Mutations in a nanobody directed at a methionine-rich site on a copper-binding protein

A surface rich in methionine poses an awkward chemical problem. Its side chains are flexible and largely nonpolar, offering area to bury but few directional interactions to hold a partner in place. The site examined here, on a copper-binding protein from Gemmataceae, was of this kind, and the binder was a nanobody. All structures and binding outcomes were computed, with no affinity experiment behind them.

Target sequence: MPKWIRWNQQAQWPGTLALILLLTAGNGCSPSSAPTSAAKLYEFRGKVLDVSIEKRTATIQHEDIPGLMPAMTMTFQAGEAVDLEGFQVGDVVHGQLAVRGRDYVIVHLQRLDGDTRKP

Starting nanobody: QVQLVESGGGLVQAGGSLRLSCAASGRTFDDMDIGWFRQAPGKEREIVGAIFPPGGGTYYADSVRGRVTISRDYAQNTVYLQMNSLKPEDTAVYYCAAAEDIEFLRIRAPDKYAYWGQGTQVTVSS

Structure prediction before any mutation:
């Protein structure tokens, strides 16, 4: 039986390629564009209620996050760049949340205090 | 489809505690967003709080924050509303409601919840 495999990529672009190749030589290449349903980033501010190093989670009682959710308490996964060991219960924090669908990941977290000028 | 049944309502003295239960049947609701609402006489139905499946997120209305806790028992297919330090203003019919994928900005909107229980009366006497 015929197994017609279309691996002979004979895709040719005869006429238009000549003109565009010259103009797009400096355009760089965009190879296979990833299907990036890019995560949307939201800034948040809140108070740490729990940290789990084993689960890589932080439970945050956060203020209103405009465009995303009202003030509430959520347990978020922490991205690899977040040093969870640097935070403890009671810390007031500012951070960034990456949201894709129903996935919520902290990608940046910084402790705030009344005097944040100390390096 | 899921059916929700509330229980645990009744008469309680001010300052007391009460635990309401919302049991689901028909299918699991462990991946559903669960809200507790209440309606006092002459008032609109208002959210008390909500619990979400992944991550264990919770929301509480300002009027009850610090006095209520919502928890979920996945094995019993049941959500609880623990109410402490009850006040006469907490007198209402309490409803359990479920949605499959509610937007967080719409947590407080009753019309975004697809499934509702029959309600249970809570009366707090002075």
């Amino acid at each position: 039986m015929p197994k017609w495999i279309r691996w002979n990529q004979q895709a040719q672009w005869p006429g238009t390629l000549a003109l565009i190749l010259l103009l797009t030589a400096g355009n760089g290449c965009s190879p296979s564009s990833a299907p990036t349903s890019a995560a949307k980033l939201y800034e948040f501010r809140g108070k740490v209620l729990d940290v789990s190093i084993e689960k890589r989670t932080a439970t945050i009682q956060h203020e209103d996050i405009p465009g995303l959710m009202p003030a509430m308490t959520m347990t978020f996964q922490a991205g690899e760049a977040v040093d969870l060991e640097g935070f403890q219960v009671g810390d007031v924090v500012h951070g960034q949340l990456a949201v894709r669908g129903r996935d919520y990941v902290i990608v940046h977290l910084q402790r705030l205090d009344g005097d944040t000028r100390k390096p | 489809q899921v059916q929700l049944v509330e229980s645990g309502g009744g008469l309680v003295q001010a300052g007391g505690s009460l635990r309401l239960s919302c049991a689901a049947s028909g299918r699991t609701f462990d991946d559903m967003d669960i809200g507790w609402f209440r309606q006092a006489p002459g008032k609109e139905r208002e959210i008390v709080g909500a619990i979400f499946p992944p991550g264990g997120g919770t929301y509480y209305a300002d009027s009850v924050r610090g006095r209520v806790t919502i928890s979920r028992d996945y094995a019993q297919n049941t959500v609880y509303l623990q109410m402490n330090s009850l006040k006469p203003e907490d007198t209402a019919v309490y409803y359990c409601a479920a949605a499959e994928d509610i937007e967080f900005l719409r947590i407080r909107a009753p019309d975004k919840y697809a499934y509702w229980g029959q309600g249970t009366q809570v009366t707090v006497s002075s």

Residues are numbered sequentially along each chain, without an antibody numbering scheme. Each mutant was compared with the parent, meaning the best design up to that point.

1. Changing D to S at position 33 (CDR1) and F to Y at position 52 (CDR2) was predicted to be neutral. Nanobody D33 had formed a salt bridge with target R102, whereas serine only grazed target W4. The tyrosine kept the phenylalanine's contact with target M72 and also reached W4. As the nanobody shifted, its P53 met W4 and its I107 left target P70, so gains may have offset losses. The parent was retained.

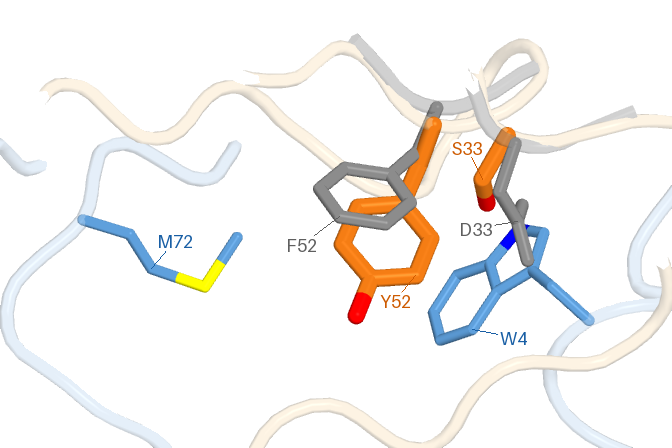
D to S at 33 and F to Y at 52 near target W4 and M72, with the old binder laid onto the new pose (old side chains gray, new orange, target residues blue). Each close-up shows one of several predicted models, with close polar atoms joined by dashes; some don't hold up in repeat predictions, and the text doesn't count them.

2. Mutating T to L at position 58 and Y to V at position 59, both in CDR2, severely compromised predicted affinity. In the parent, T58 made a backbone-to-backbone hydrogen bond with target T73, and Y59 lay against target P70 and M72. The mutant could not be placed reliably, and neither mutation could be blamed individually.

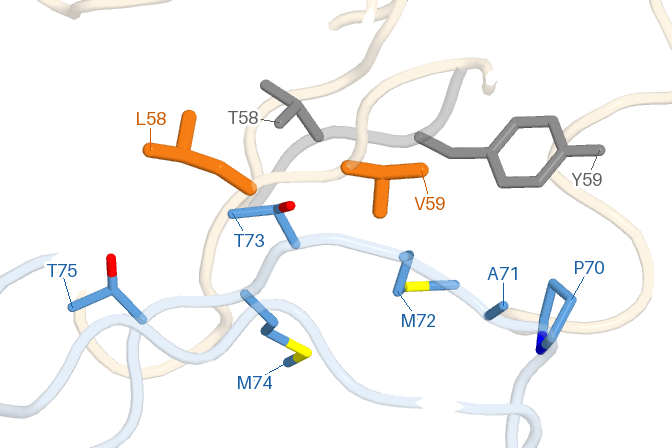
T to L at 58 and Y to V at 59, beside target residues P70 to T75.

3. With D to S at position 101 in CDR3, the modelled complex seemed just as tightly bound. The aspartate's salt bridge with target R102 disappeared, and serine found no lasting partner. This ion pair apparently contributed little, as is common where water competes for the charges. The parent was unchanged.

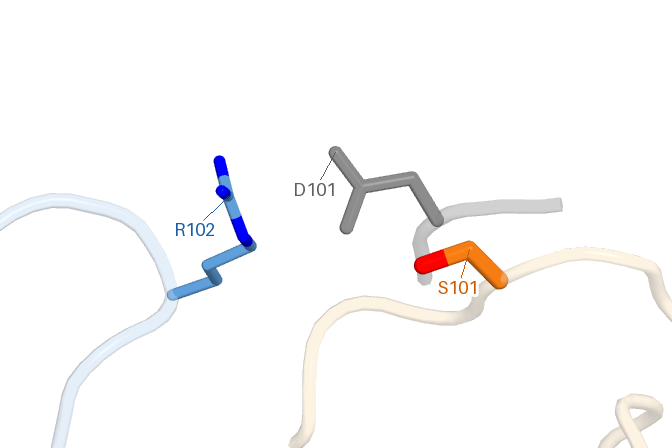
D to S at 101, with target R102.

4. Under F to Y at position 52 and L to I at position 105 (CDR3), the predicted interaction was essentially unaffected. Tyrosine again preserved the contact with target M72. Leucine had spanned the target loop at G67, L68 and M69, while isoleucine touched only L68 but added a hydrogen bond between their backbones. The pose moved, separating nanobody I107 from target P70. The new bond may have compensated for reduced packing, but the pair was not adopted.

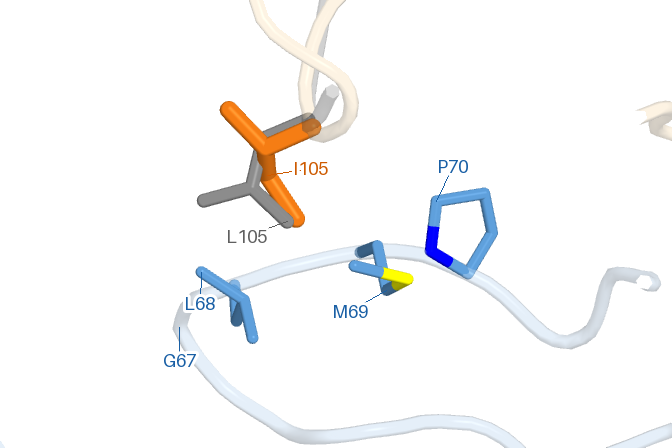
L to I at 105, with target G67, L68, M69 and P70.

5. The mutation of F to I at position 104 in CDR3 was a large predicted setback. The phenylalanine had nestled among target M69, M72, M74 and Y104, an arrangement in which an aromatic ring can benefit from polarizable sulfur atoms. Isoleucine, although also hydrophobic, yielded no dependable model of the complex, suggesting that hydrophobicity alone was insufficient.

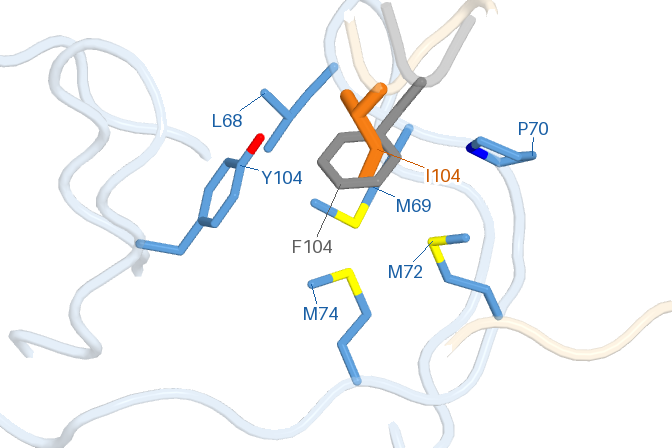
F to I at 104, with target M69, M72, M74 and Y104.

6. Mutating I to L at position 107 in CDR3 spared predicted affinity. Leucine kept the contact with target P70 and, in a shifted pose, extended to M72. Either isomer seemed able to cover the proline, and the added contact brought no evident benefit, so isoleucine stayed.

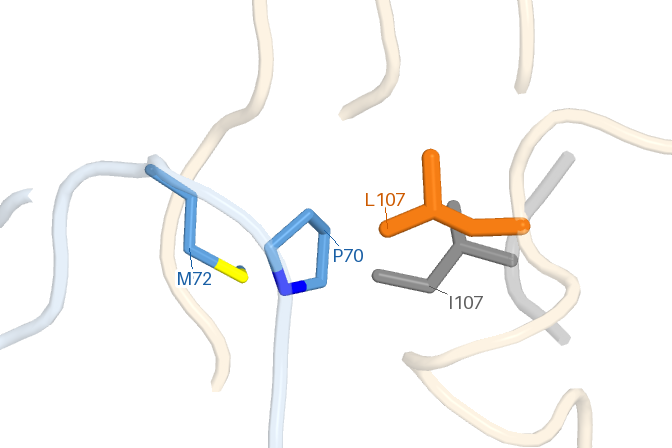
I to L at 107, with target P70 and M72.

7. With G to A at position 55 in CDR2, the modelled complex seemed more tightly bound. Glycine had scarcely reached target T75, whereas alanine rested against it. The added methyl group probably filled a small gap and may also have restrained the loop. This mutant became the parent.

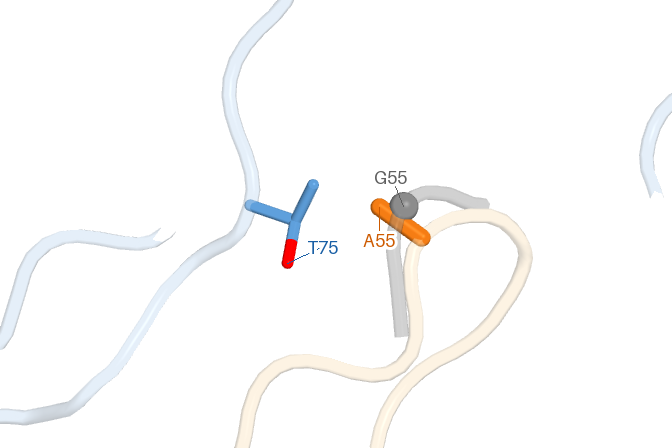
G to A at 55, with target T75.

8. Under F to P at position 104, the computed interaction was about the same. Proline retained target M69 but gave up M72, M74 and Y104, and as the pose changed, nanobody A55 lost target T75. These contacts did not explain why proline was tolerated when isoleucine was not. Phenylalanine was kept.

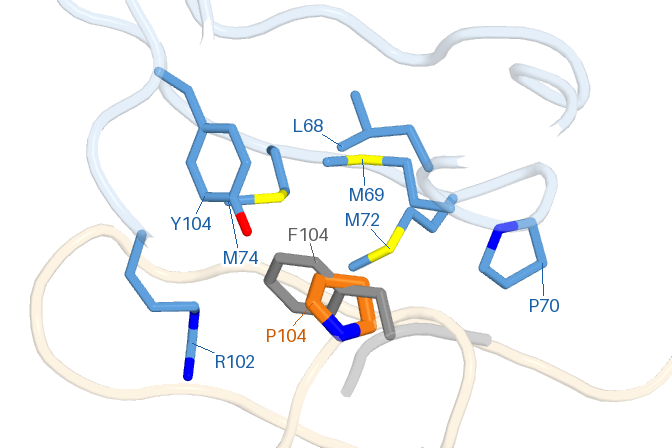
F to P at 104, with target M69, M72, M74 and Y104.

9. Changing G to E at position 57 in CDR2 was a major predicted setback. Glycine had lightly touched T73 and M74 on the target strand, and no credible binding position emerged with glutamate. A long, charged side chain may have been hard to accommodate so near the strand.

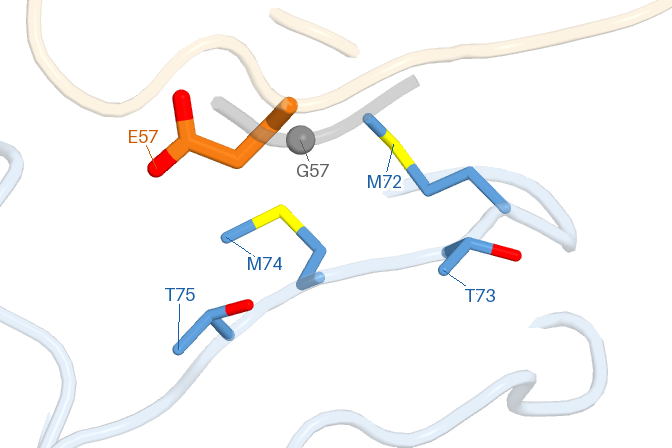
G to E at 57, beside target M72, T73, M74 and T75.

10. The mutations of P to G at position 53 (CDR2) and Y to L at position 59 sharply reduced predicted affinity. Proline had only brushed target R102, while tyrosine had covered target P70 and M72. The mutant's placement was uncertain. A loosened loop, the missing aromatic ring, or both could have been responsible.

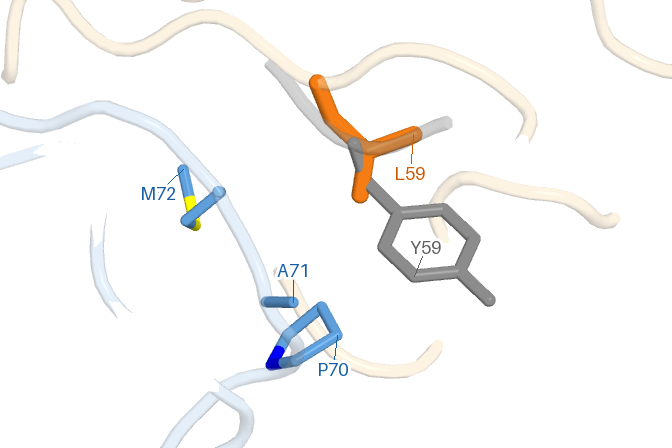
Y to L at 59, with target P70, A71 and M72.

11. With T to A at position 58, the modelled complex seemed more loosely bound. The backbone hydrogen bond to target T73 survived, but nanobody A55 lost its contact with target T75. Threonine favors extended backbone conformations, so it may have helped align CDR2 along the target strand.

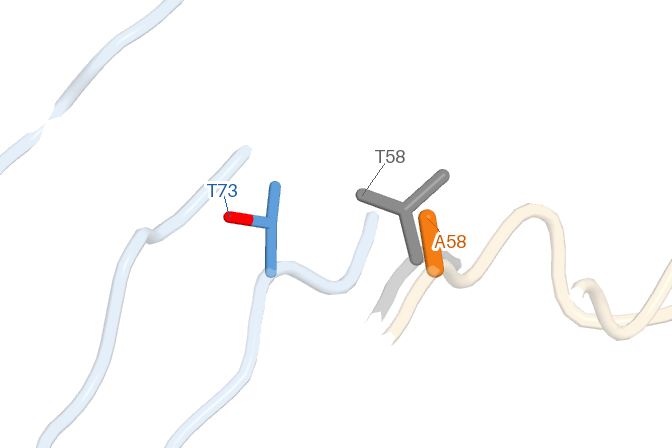
T to A at 58, with target T73.

12. Under Y to I at position 59, the predicted interaction was strongly disfavored, and no trustworthy arrangement of the chains was found. Unlike the earlier mutants at this position, this one isolated the loss of tyrosine. A branched aliphatic group apparently could not replace the broad ring lying over target P70 and M72.

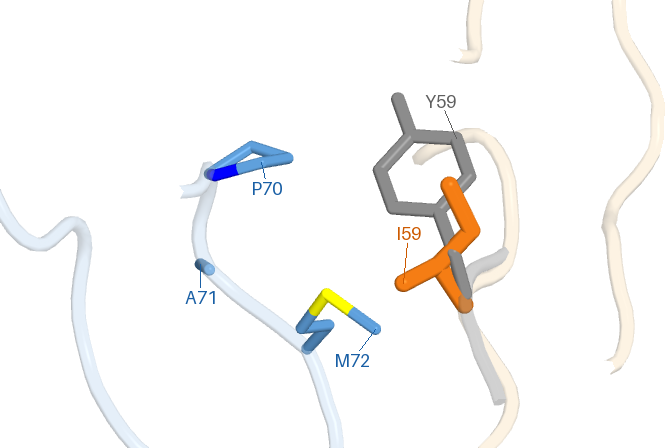
Y to I at 59 near target P70, A71 and M72, with the mutant laid onto the parent's pose.

13. Mutating G to R at position 57 and T to E at position 58 was a predicted setback. Arginine lay against target M74, which glycine had merely skimmed, but brought its positive charge near target R102. Glutamate preserved the backbone bond to target T73. Nanobody G56 gained hydrogen bonding to target T75, while A55 lost its contact there and L105 lost target M69. Repulsion and lost packing plausibly outweighed the gains, although the mutations could not be assessed separately.

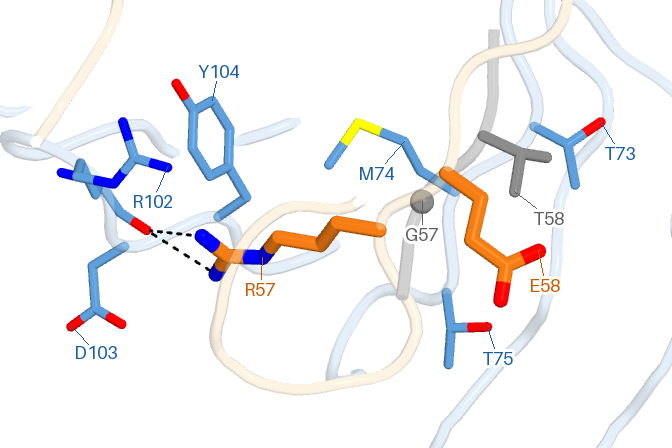
G to R at 57 and T to E at 58, with target T73, M74, T75 and R102.

14. The mutation of Y to R at position 59 greatly compromised predicted affinity, leaving the binding geometry unresolved. Arginine has a flat end group, but it is charged and flexible, and was probably a poor cover for nonpolar target P70 and M72. Like the aliphatic replacements, it lacked the aromatic ring.

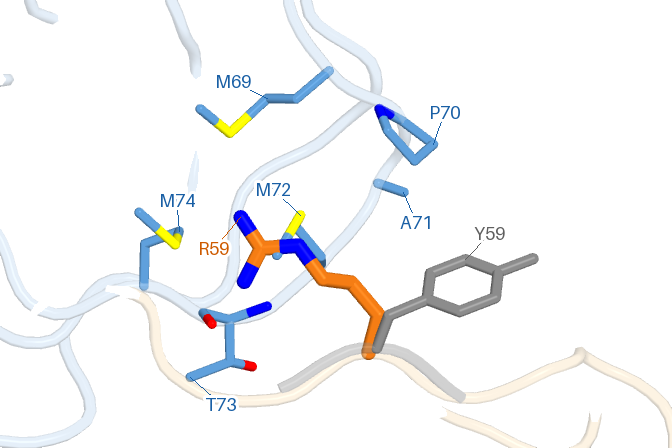
Y to R at 59 near target P70 and M72, with the mutant laid onto the parent's pose.

15. With A to T at position 55 and L to T at position 105, the modelled complex seemed less tightly bound. T55 made only glancing contact with target M74 and T75, in place of alanine's close fit against T75. T105 kept target L68 but lost G67 and M69. Both positions had exchanged a nonpolar side chain for a more polar one, and either loss of packing could have accounted for the decline.

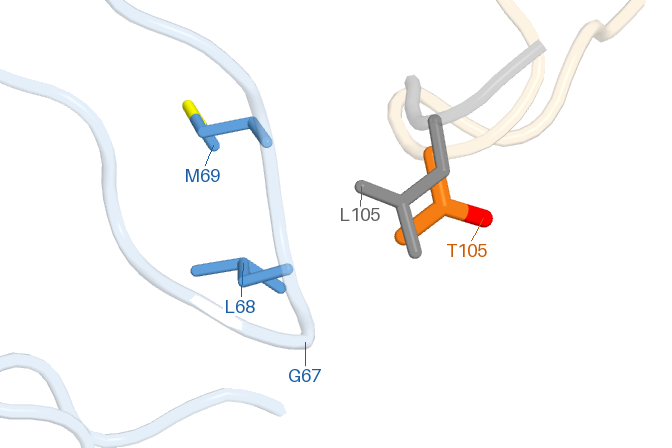
L to T at 105, with target G67, L68 and M69.

16. Under P to I at position 54 and G to D at position 56, both in CDR2, the predicted interaction was far more favorable. Neither original residue had made persistent contact. Isoleucine now lodged against target W7 and Y104, while aspartate lightly touched target T73 and T75. In the altered pose, nanobody A55 exchanged its packing against T75 for packing against target M74 and a backbone-to-backbone hydrogen bond with T75. Burial of aromatic surface and closer strand pairing were plausible causes, but neither mutation was tested alone. Both entered the new parent.

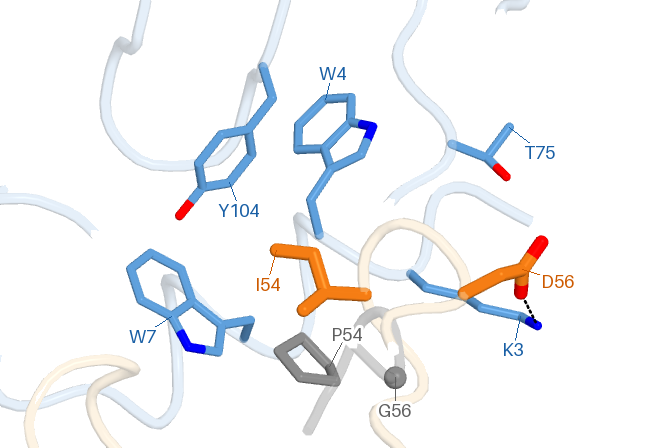
P to I at 54 and G to D at 56, with target K3, W4, W7, T75 and Y104.

17. Changing F to V at position 104 was a predicted setback, and phenylalanine was retained. Valine still touched target M69, M72 and M74 but no longer reached target Y104. Both valine and isoleucine branch at the β-carbon and may have fitted this site poorly. Size alone was no explanation, since proline had been tolerated in an earlier parent.

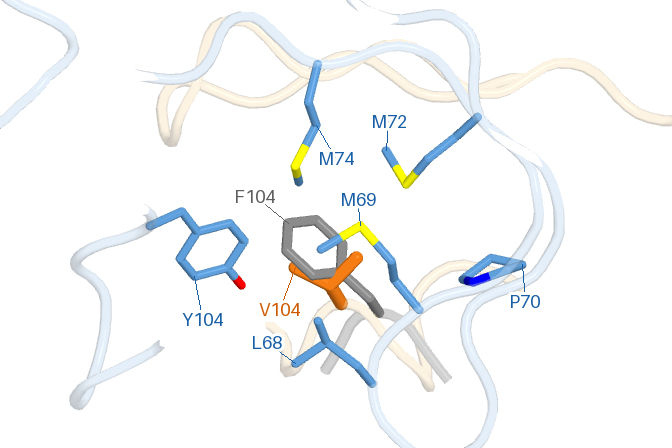
F to V at 104, with target M69, M72, M74 and Y104.

The best design was mutant 16, which carried P to I at position 54, G to A at position 55 and G to D at position 56. Its interface was modelled with confidence, and it was predicted to bind far better than the starting nanobody.

Final nanobody: QVQLVESGGGLVQAGGSLRLSCAASGRTFDDMDIGWFRQAPGKEREIVGAIFPIADGTYYADSVRGRVTISRDYAQNTVYLQMNSLKPEDTAVYYCAAAEDIEFLRIRAPDKYAYWGQGTQVTVSS

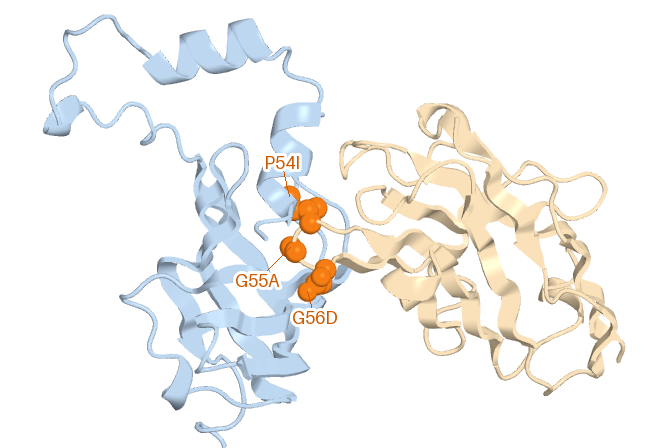
The whole final complex, with the target pale blue, the nanobody pale orange and side chains differing from the start shown as orange spheres.

Overall, the predictions favored a binder that covered the target's nonpolar surface while pairing with its strand backbone. In CDR2, this meant tyrosine at 59 over target P70 and M72, and threonine at 58 and alanine at 55, whose backbones bonded to target T73 and T75. Isoleucine at 54, introduced with aspartate at 56, extended the interface to target W7 and Y104. Either aromatic residue tried at 52 served against target M72. In CDR3, the predictions supported phenylalanine at 104 among the target's methionines, with proline an unexplained alternative, and leucine or isoleucine at 105 and 107 along the target loop from G67 to P70.

The predictions disfavored nonaromatic residues at nanobody position 59 and β-branched residues at 104, along with every mutant that replaced T58 or put a long, charged side chain in place of G57. Salt bridges to target R102 appeared dispensable when removed one at a time. Well-fitted nonpolar side chains and backbone hydrogen bonds seemed to carry the modelled interface.